Antibody Fv design against a tail assembly chaperone

The antibody Fv covers a loop of the tail assembly chaperone and parts of the neighboring helices, a surface that mixes charged, polar and hydrophobic side chains. Every structure and binding effect described here is a computed prediction rather than a measurement.

Target sequence: MATTKKSETKKTNSELALEAHDREVKNAKQAKTSEMENMMGKTKEITLCKGTDKEYTVVLQFPGVGRAMEIEDIAANRYNNLALSIFMQECVKDVIVSPKISSVNYWNSHPGLDELTPQVVNFLNKGLAGQL

Starting design: VH: QVQLVQSGAEVKKPGASVKVSCKASGYTFIFYAINWVRQAPGQGLEWMGWINPQFGKTNYAQKVQGRVTMTADTSTSTAYMDLRSLRSDDTAVYYCARIDEGESSEVKVVWGQGTTVTVSS VL: DIVMTQTPLSLSVTPGQPASISCKSSQSLLDSDGDTGLYWYLQKPGQPPQLLIYKASNRASGVPDRFSGSGSGTDFTLKISRVEAEDVGIYYCMQDLHNPPTFGQGTKVEIK

Here is the predicted structure of the unmutated complex.
Amino acid sequence: MATTKKSETKKTNSELALEAHDREVKNAKQAKTSEMENMMGKTKEITLCKGTDKEYTVVLQFPGVGRAMEIEDIAANRYNNLALSIFMQECVKDVIVSPKISSVNYWNSHPGLDELTPQVVNFLNKGLAGQL
Amino acid sequence: QVQLVQSGAEVKKPGASVKVSCKASGYTFIFYAINWVRQAPGQGLEWMGWINPQFGKTNYAQKVQGRVTMTADTSTSTAYMDLRSLRSDDTAVYYCARIDEGESSEVKVVWGQGTTVTVSS
Amino acid sequence: DIVMTQTPLSLSVTPGQPASISCKSSQSLLDSDGDTGLYWYLQKPGQPPQLLIYKASNRASGVPDRFSGSGSGTDFTLKISRVEAEDVGIYYCMQDLHNPPTFGQGTKVEIK
């Protein structure tokens, strides 16, 4: 009885092709399973001053990840606190879409800015987290 | 009335982790960053980092970079500082603080009461 | 890192007498807005720090007028015109203009 020495394992061209294909399939599956519903354009309706004679509705729309990140970058002050005026000036451009508001001066004659602002922050954060 | 209330004292062995909480009340939590500062026994104050709860951004002191994670839970208005791989020289009182610049550029600072962390074998 | 150097490190004062604490920074603390990123804190025994002076010379809310801050650039002074028993503790200067924020070593003030 002769003992058989194990040969060094060299992969054939067929084995290399199968491994490359398997990697491509794994990568495609990972890319597909990590996809989420597109957050851009999703909306939220907010009722302000509910139950009063000044009640009104605001509609938010998610401006996309790039724009939301840009807003967050510029709306922090030197103490890293929320720069409220800058934040709302940016949000009226493309986050607060109804009513059509051109500047924060709208709230000189409308109540509820203090009630609205935290909800806009939360809306952007949820959009960035893929949870709208 | 702005308050920061911290979790209680901790005793840990070297190599363990500690998570200190800082519960905020009396203001809108997501508008203000939380800073963490520590003080070893008989020593001065050392800044550790900040987190802004509105955006979850952080900045850590180089000395603790890689060992610290600062988080914020907006649903409970609570900031956390998680320090890992504890060493005896991490023994300190840990403070959270909120800095605000109000109208007319007046600066106000509110500190938590401090959390004593003791790391001993 | 910006080094903040306090002198003296310890001060023993007769009640009712003045006290003066120096703080020197390794770089200018003047920002582009003309404000100075220099702060003074008092840490009383067993307490967290409390803000006394912001932007070099402004008293924080509730701080008695016997406390005053002065200086510019790299040289700063905290003065207590008449030291009282409640002023005992460790005084820190701090800068927040340059990252990271840094503190002086502290000056312990005691009553004789």
């Amino acid at each position: 009885m002769a003992t058989t020495k194990k040969s060094e394992t060299k992969k054939t061209n067929s084995e290399l092709a199968l491994e490359a294909h398997d990697r491509e399939v794994k990568n495609a599956k990972q890319a597909k399973t990590s996809e989420m519903e597109n957050m851009m354009g999703k909306t939220k309706e907010i009722t302000l001053c509910k139950g009063t004679d000044k009640e009104y509705t605001v509609v938010l729309q998610f401006p996309g990840v790039g724009r939301a990140m840009e807003i967050e970058d510029i709306a922090a002050n030197r103490y890293n606190n929320l720069a409220l005026s800058i934040f709302m000036q940016e949000c009226v451009k493309d986050v607060i879409v109804s009513p059509k508001i051109s500047s924060v001066n709208y709230w000189n004659s409308h109540p509820g800015l203090d009630e609205l602002t935290p909800q806009v922050v939360n809306f952007l954060n949820k959009g960035l987290a893929g949870q709208l | 009335q702005v308050q920061l209330v911290q979790s209680g004292a901790e005793v840990k062995k070297p190599g363990a982790s500690v998570k200190v909480s800082c519960k905020a009340s009396g203001y809108t939590f997501i508008f203000y960053a939380i800073n963490w500062v520590r003080q070893a026994p008989g020593q001065g104050l050392e800044w550790m980092g900040w987190i802004n709860p509105q955006f979850g951004k952080t900045n850590y002191a180089q000395k603790v970079q890689g060992r610290v994670t600062m988080t914020a839970d907006t649903s409970t208005s609570t900031a956390y500082m998680d320090l890992r791989s504890l060493r005896s020289d991490d023994t300190a009182v840990y403070y959270c603080a909120r800095i605000d610049e109000g109208e007319s550029s007046e600066v106000k600072v509110v500190w938590g009461q401090g959390t004593t962390v003791t790391v001993s074998s | 890192d910006i080094v903040m150097t306090q002198t003296p490190l310890s001060l023993s004062v007769t009640p009712g007498q003045p006290a003066s604490i120096s703080c020197k920074s390794s770089q200018s603390l003047l920002d582009s807005d003309g404000d100075t990123g220099l702060y003074w804190y008092l840490q009383k025994p067993g307490q967290p720090p409390q803000l006394l002076i912001y932007k070099a010379s402004n008293r924080a809310s509730g701080v008695p007028d016997r406390f005053s801050g002065s200086g510019s650039g790299t040289d700063f002074t905290l003065k207590i015109s008449r030291v009282e028993a409640e002023d005992v503790g460790i005084y820190y200067c701090m800068q927040d203009l340059h990252n990271p924020p840094t503190f002086g070593q502290g000056t312990k003030v005691e009553i004789k």

Residues are numbered sequentially along each chain, without an antibody numbering scheme. In the starting model, the target loop from R78 to L82 meets both antibody chains. Target R78 pairs with acidic side chains, Y79 lies against heavy-chain CDR-H3, and N80, N81 and L82 mainly face CDR-H1 and CDR-H2. These two CDRs also reach the target helices, at the acidic pair E72 and D73 and along the stretch from T117 to N125. Each trial is made from and compared with the current lead, which at first is the starting design.

Trial 1. Heavy-chain F31H and A33Y, both in CDR-H1, are predicted to destabilize the complex severely. In the current lead, heavy-chain F31 rests against target L82, L84, T117 and P118, while heavy-chain A33 touches target N80 and hydrogen-bonds through its backbone to N81. The variant cannot be placed reliably, so its contacts are unknown. Histidine may be too polar for the leucine-lined patch, and tyrosine may not fit where alanine does, but the two effects cannot be separated. Neither mutation is kept.

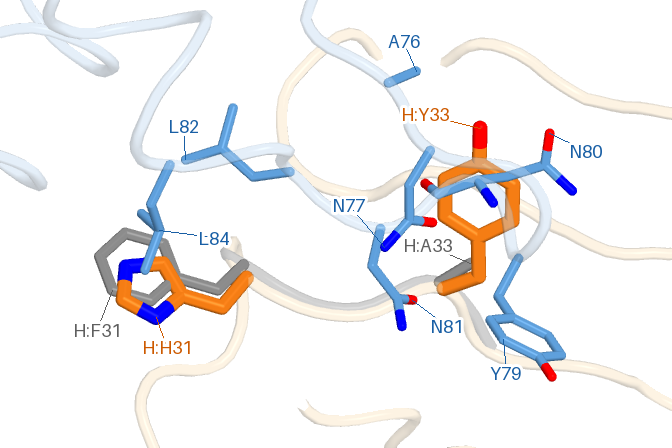
Heavy-chain F31H and A33Y are overlaid on the earlier pose, with old side chains gray, new ones orange and target residues, including N80, N81, L82 and L84, blue. In every panel, a dashed line is a polar contact in that particular model; the text goes by what most predictions agree on, which may be fewer bonds.

Trial 2. With heavy-chain N52R in CDR-H2, the design ranks about the same as the current lead. The asparagine only grazes target N80, whereas the arginine lies against it, hydrogen-bonds to it and forms a salt bridge with target D73. Nearby, heavy-chain Q54 loses its contacts with target N80 and L82, and heavy-chain F55 trades target L82 for L124, N125 and L128. The gains and losses plausibly cancel, and the current lead stays.

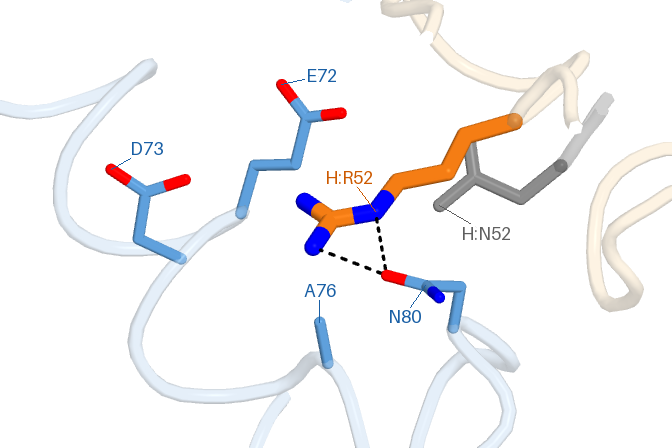
Heavy-chain N52R is shown with target E72, D73, A76 and N80.

Trial 3. Heavy-chain N52F in CDR-H2 and E101F in CDR-H3 together come out far behind in the prediction. In the current lead, heavy-chain E101 forms a salt bridge with target R78 and a hydrogen bond with Y79, neither of which a phenylalanine side chain can make. The other mutation brings a rigid, nonpolar ring to a position beside the polar target N80. Either could be costly, but the variant has no dependable pose in which to check. Both are dropped.

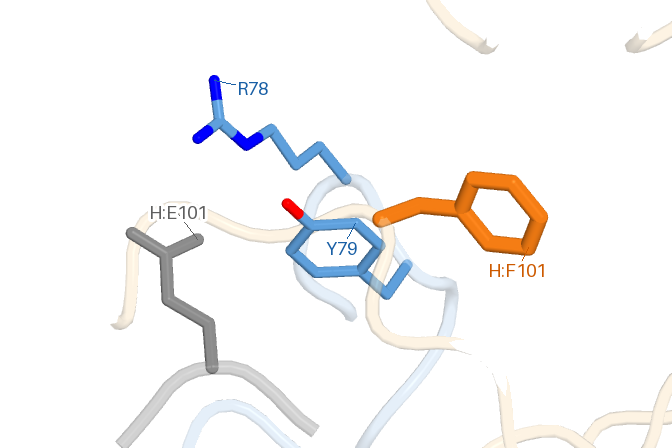
Heavy-chain E101F is overlaid on the earlier pose beside target R78 and Y79.

Trial 4. The CDR-H1 pair of heavy-chain F31M and A33H ranks far worse and is discarded. Methionine keeps a hydrophobic side chain at the position facing target L82 and L84 but gives up the flat ring. Histidine adds bulk where alanine sits close to target N80 and N81. The modelled placement is too uncertain to supply new contacts. As in trial 1, crowding at heavy-chain position 33 is a reasonable inference, although position 31 changes both times.

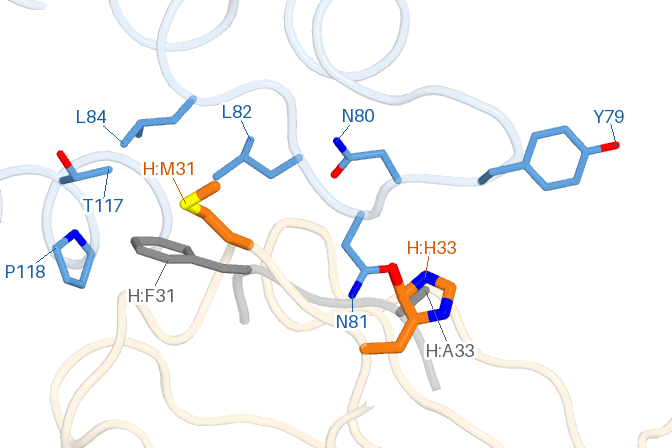
Heavy-chain F31M and A33H appear with target residues including N80, N81, L82, L84 and P118.

Trial 5. Heavy-chain N52V, alone in CDR-H2, is predicted to impair binding greatly. Valine, like asparagine, makes only glancing contact with target N80, and the differences show up in its neighbors. Heavy-chain Q54 loses its hydrogen bond to the target N80 backbone, and both it and heavy-chain F55 leave target L82, with F55 gaining target N125. The same losses occur in trial 2, which suggests that arginine compensates with contacts that a short, nonpolar side chain cannot make. The starting design remains the current lead.

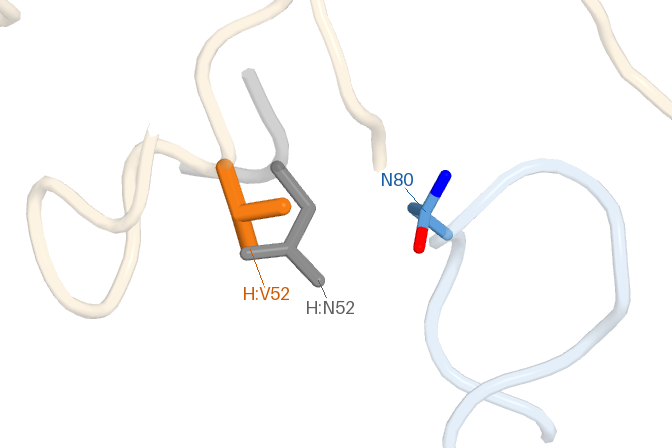
Heavy-chain N52V is shown next to target N80.

Trial 6. Combining heavy-chain F31Y in CDR-H1 with Q54S in CDR-H2 is predicted to stabilize the complex. Tyrosine preserves the backbone-to-backbone hydrogen bond with target L82 and the contacts with L82, L84, T117 and P118. Serine keeps the backbone hydrogen bond to target N125 but gives up glutamine's contact with L82 and its bond to the N80 backbone, which heavy-chain N52 now takes over. The smaller residue may let CDR-H2 settle more comfortably, though neither mutation can be credited alone. This variant becomes the current lead.

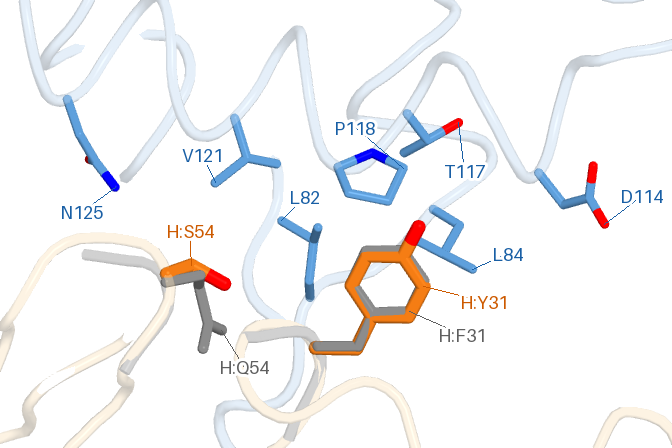
Heavy-chain F31Y and Q54S are shown with target residues including L82, L84, T117, P118 and N125.

Trial 7. Light-chain D31W in CDR-L1 and D96K in CDR-L3 leave the design far behind in the prediction. In the current lead, both aspartates form salt bridges with target R78. Tryptophan merely lies against that arginine, and lysine instead hydrogen-bonds to the target Y79 backbone. Light-chain D33 picks up a salt bridge with target R78, but light-chain Y39 loses its bond to target Y79, and heavy-chain I99 loses its hold on target Y79 and N81. Removing two negative charges and adding a positive one probably makes the site less hospitable to arginine. Both aspartates stay.

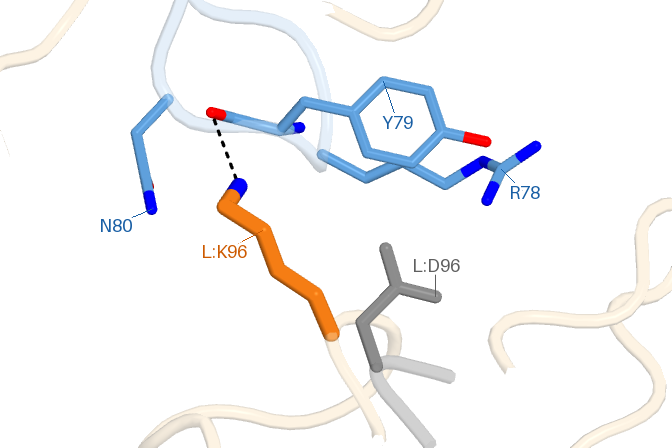
Light-chain D96K appears with target R78, Y79 and N80.

Trial 8. Heavy-chain V107I in CDR-H3 leaves predicted binding essentially unchanged. The slightly larger side chain turns a marginal contact with target Y79 into fuller packing, while heavy-chain E101 loses its hydrogen bond to the same tyrosine. A small hydrophobic gain may be offset by a polar loss. The mutation is not carried forward.

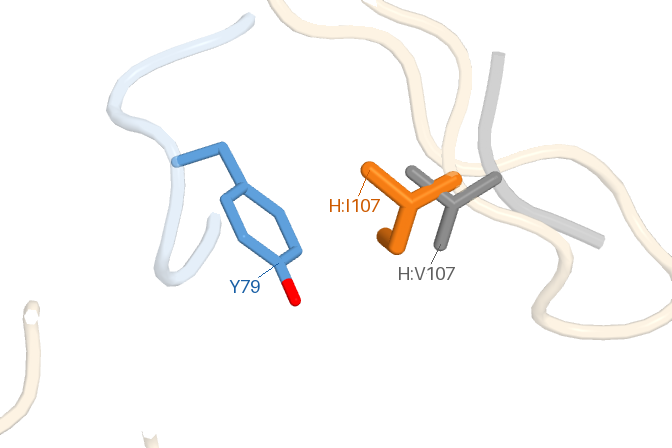
Heavy-chain V107I is shown beside target Y79.

Trial 9. The variant with heavy-chain W50R in CDR-H2 and E101Y in CDR-H3 ranks worse. Arginine keeps tryptophan's contact with target N80, adds one with Y79 and hydrogen-bonds to the R78 backbone. The new tyrosine touches target Y79 without the glutamate's hydrogen bond. The pose also shifts: heavy-chain N52, K57 and N59 gain contacts with target N80, but heavy-chain Y32 loses target N81, and heavy-chain I99 and light-chain Y39 lose their interactions with target Y79. The new contacts apparently do not repay the disturbed grip on the loop, and the current lead stands.

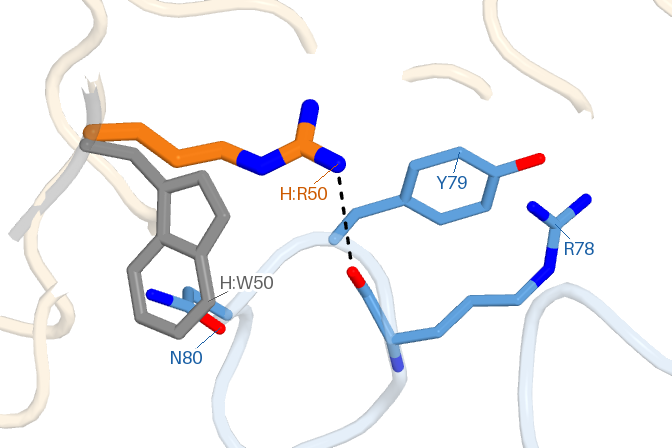
Heavy-chain W50R is shown with target R78, Y79 and N80, with the old binder overlaid on the new pose.

Trial 10. Heavy-chain N52R in CDR-H2, this time with V109I in CDR-H3, comes out ahead in the prediction. The arginine exchanges asparagine's hydrogen bond to the target N80 backbone for a salt bridge with target D73 and contacts with A76 and N80. Heavy-chain S54 gains a hydrogen bond to target E72, while heavy-chain E101 loses one to target Y79. Neither valine nor isoleucine at heavy-chain position 109 touches the target consistently. Arginine may be more useful here than in trial 2 because heavy-chain position 54 no longer has glutamine contacts to forfeit, but an indirect contribution from V109I is also possible. Both mutations enter the current lead.

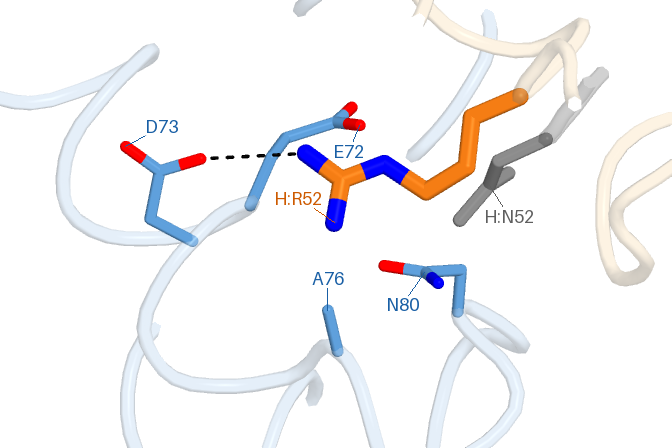
Heavy-chain N52R appears among target E72, D73, A76 and N80.

Trial 11. Heavy-chain Y32S in CDR-H1 and E101L in CDR-H3 are predicted to destabilize the complex substantially. Serine scarcely reaches target N81, against which the tyrosine rests in the current lead. Leucine still touches target Y79, and heavy-chain R52 loses contact with target A76. The missing aromatic surface could explain the result, as could the removal of a negative charge near target R78. Neither mutation is retained.

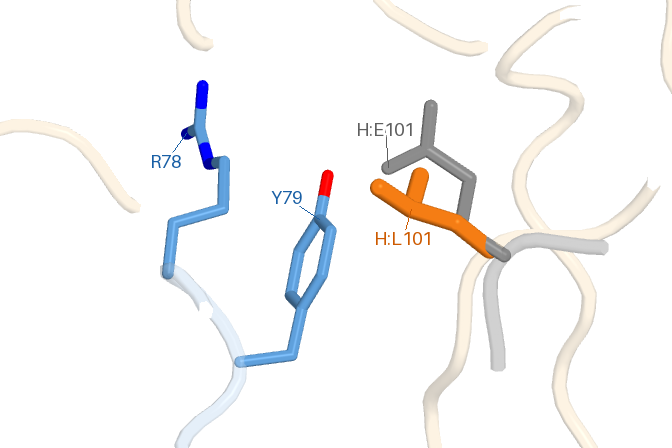
Heavy-chain E101L is shown with target R78 and Y79.

Trial 12. Restoring the starting residues through heavy-chain Y31F in CDR-H1 and S54Q in CDR-H2 is predicted to impair binding. Phenylalanine keeps the tyrosine's contacts and adds packing against target L82. Glutamine retains the backbone bond to target N125 but lacks serine's hydrogen bond to E72. That loss is a plausible cause, although the mutations are again tested only as a pair. The result agrees with trial 6, and the current lead keeps tyrosine and serine.

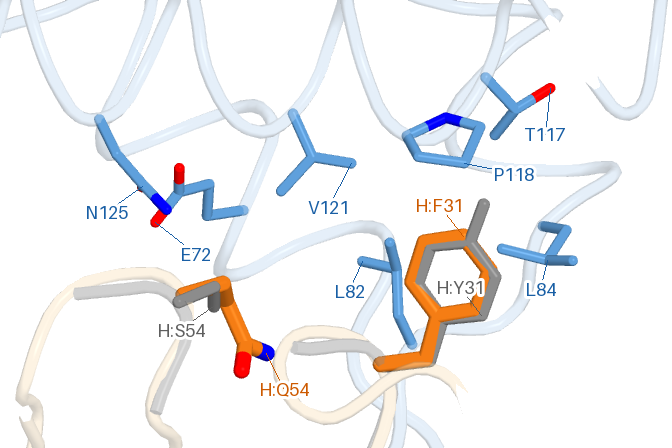
Heavy-chain Y31F and S54Q appear with target residues including E72, L82, L84 and N125.

Trial 13. With heavy-chain P53T in CDR-H2, the design ranks better. Neither proline nor threonine makes lasting contact with the target, so the effect appears indirect. Heavy-chain R52 gains packing against target E72 and a hydrogen bond to N80, and heavy-chain F55 gains contact with target V121. Proline restricts the backbone, and replacing it may let these neighbors fit more closely. The variant becomes the current lead.

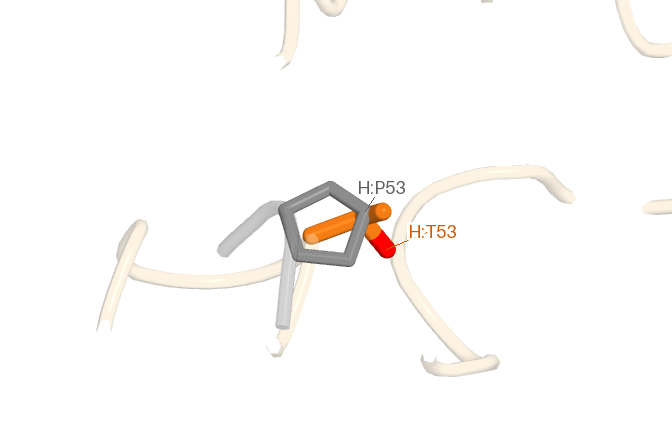
Heavy-chain P53T is shown with no target residue near enough to be drawn.

Trial 14. Heavy-chain R52H and F55S, both in CDR-H2, come out far behind in the prediction. In the current lead, the arginine forms salt bridges with target E72 and D73 and a hydrogen bond with N80, whereas the shorter, mostly neutral histidine only brushes N80. The phenylalanine nestles among target E72, F87, V121, L124, N125 and L128, whereas serine makes only faint contact with E72 and N125. Heavy-chain Y31 regains packing against target L82, probably too little to offset the loss of both charge pairing and a hydrophobic anchor. Both mutations are dropped.

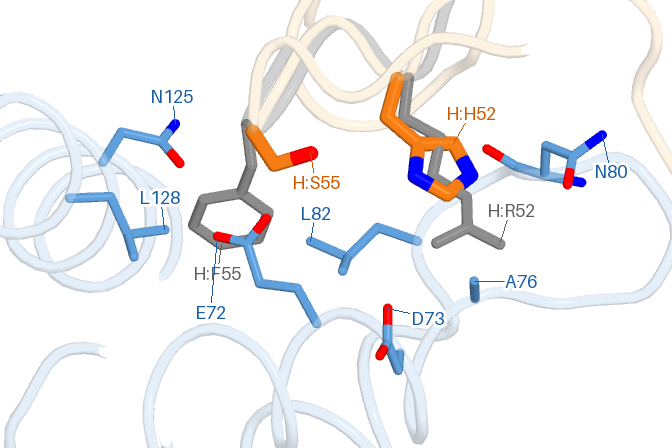
Heavy-chain R52H and F55S are shown with target residues including E72, D73, N80, N125 and L128.

The best design overall is the one from trial 13, which ranks far better than the start and has a confidently predicted interface. It carries heavy-chain F31Y, N52R, P53T, Q54S and V109I, with the light chain unchanged.

Final design: VH: QVQLVQSGAEVKKPGASVKVSCKASGYTFIYYAINWVRQAPGQGLEWMGWIRTSFGKTNYAQKVQGRVTMTADTSTSTAYMDLRSLRSDDTAVYYCARIDEGESSEVKIVWGQGTTVTVSS VL: DIVMTQTPLSLSVTPGQPASISCKSSQSLLDSDGDTGLYWYLQKPGQPPQLLIYKASNRASGVPDRFSGSGSGTDFTLKISRVEAEDVGIYYCMQDLHNPPTFGQGTKVEIK

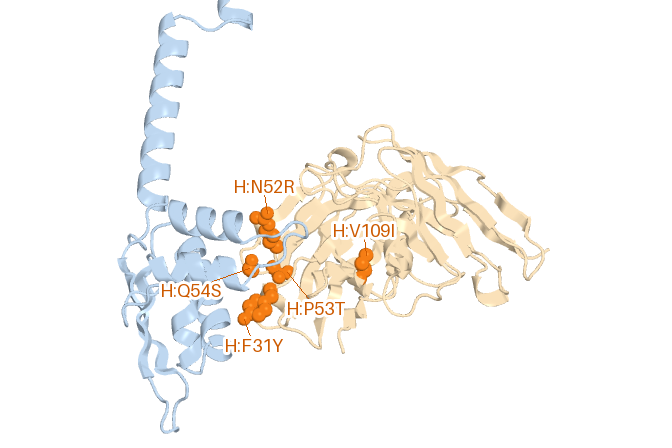
The whole final complex is shown with the target pale blue, the binder pale orange and the side chains that differ from the start as orange spheres.

Against the target helices, the predictions favor a long, positive side chain at heavy-chain position 52, facing target E72 and D73, and a large hydrophobic one at heavy-chain position 55, facing target F87, V121, L124 and L128. Arginine and phenylalanine fill these roles in the best-ranked design, with threonine in place of proline at heavy-chain position 53. Tyrosine at heavy-chain position 31, against target L84 and T117, is favored as a pair with serine at heavy-chain position 54.

Along the target loop, the predictions favor keeping aromatic heavy-chain Y32 and W50 and small heavy-chain A33 around target N80 and N81, heavy-chain I99 and light-chain Y39 on target Y79, and the light-chain aspartates around target R78. They argue against valine at heavy-chain position 52 and, on the evidence of paired mutations only, against bulk at heavy-chain position 33, hydrophobic or aromatic replacements for heavy-chain E101, and loss of negative charge near target R78.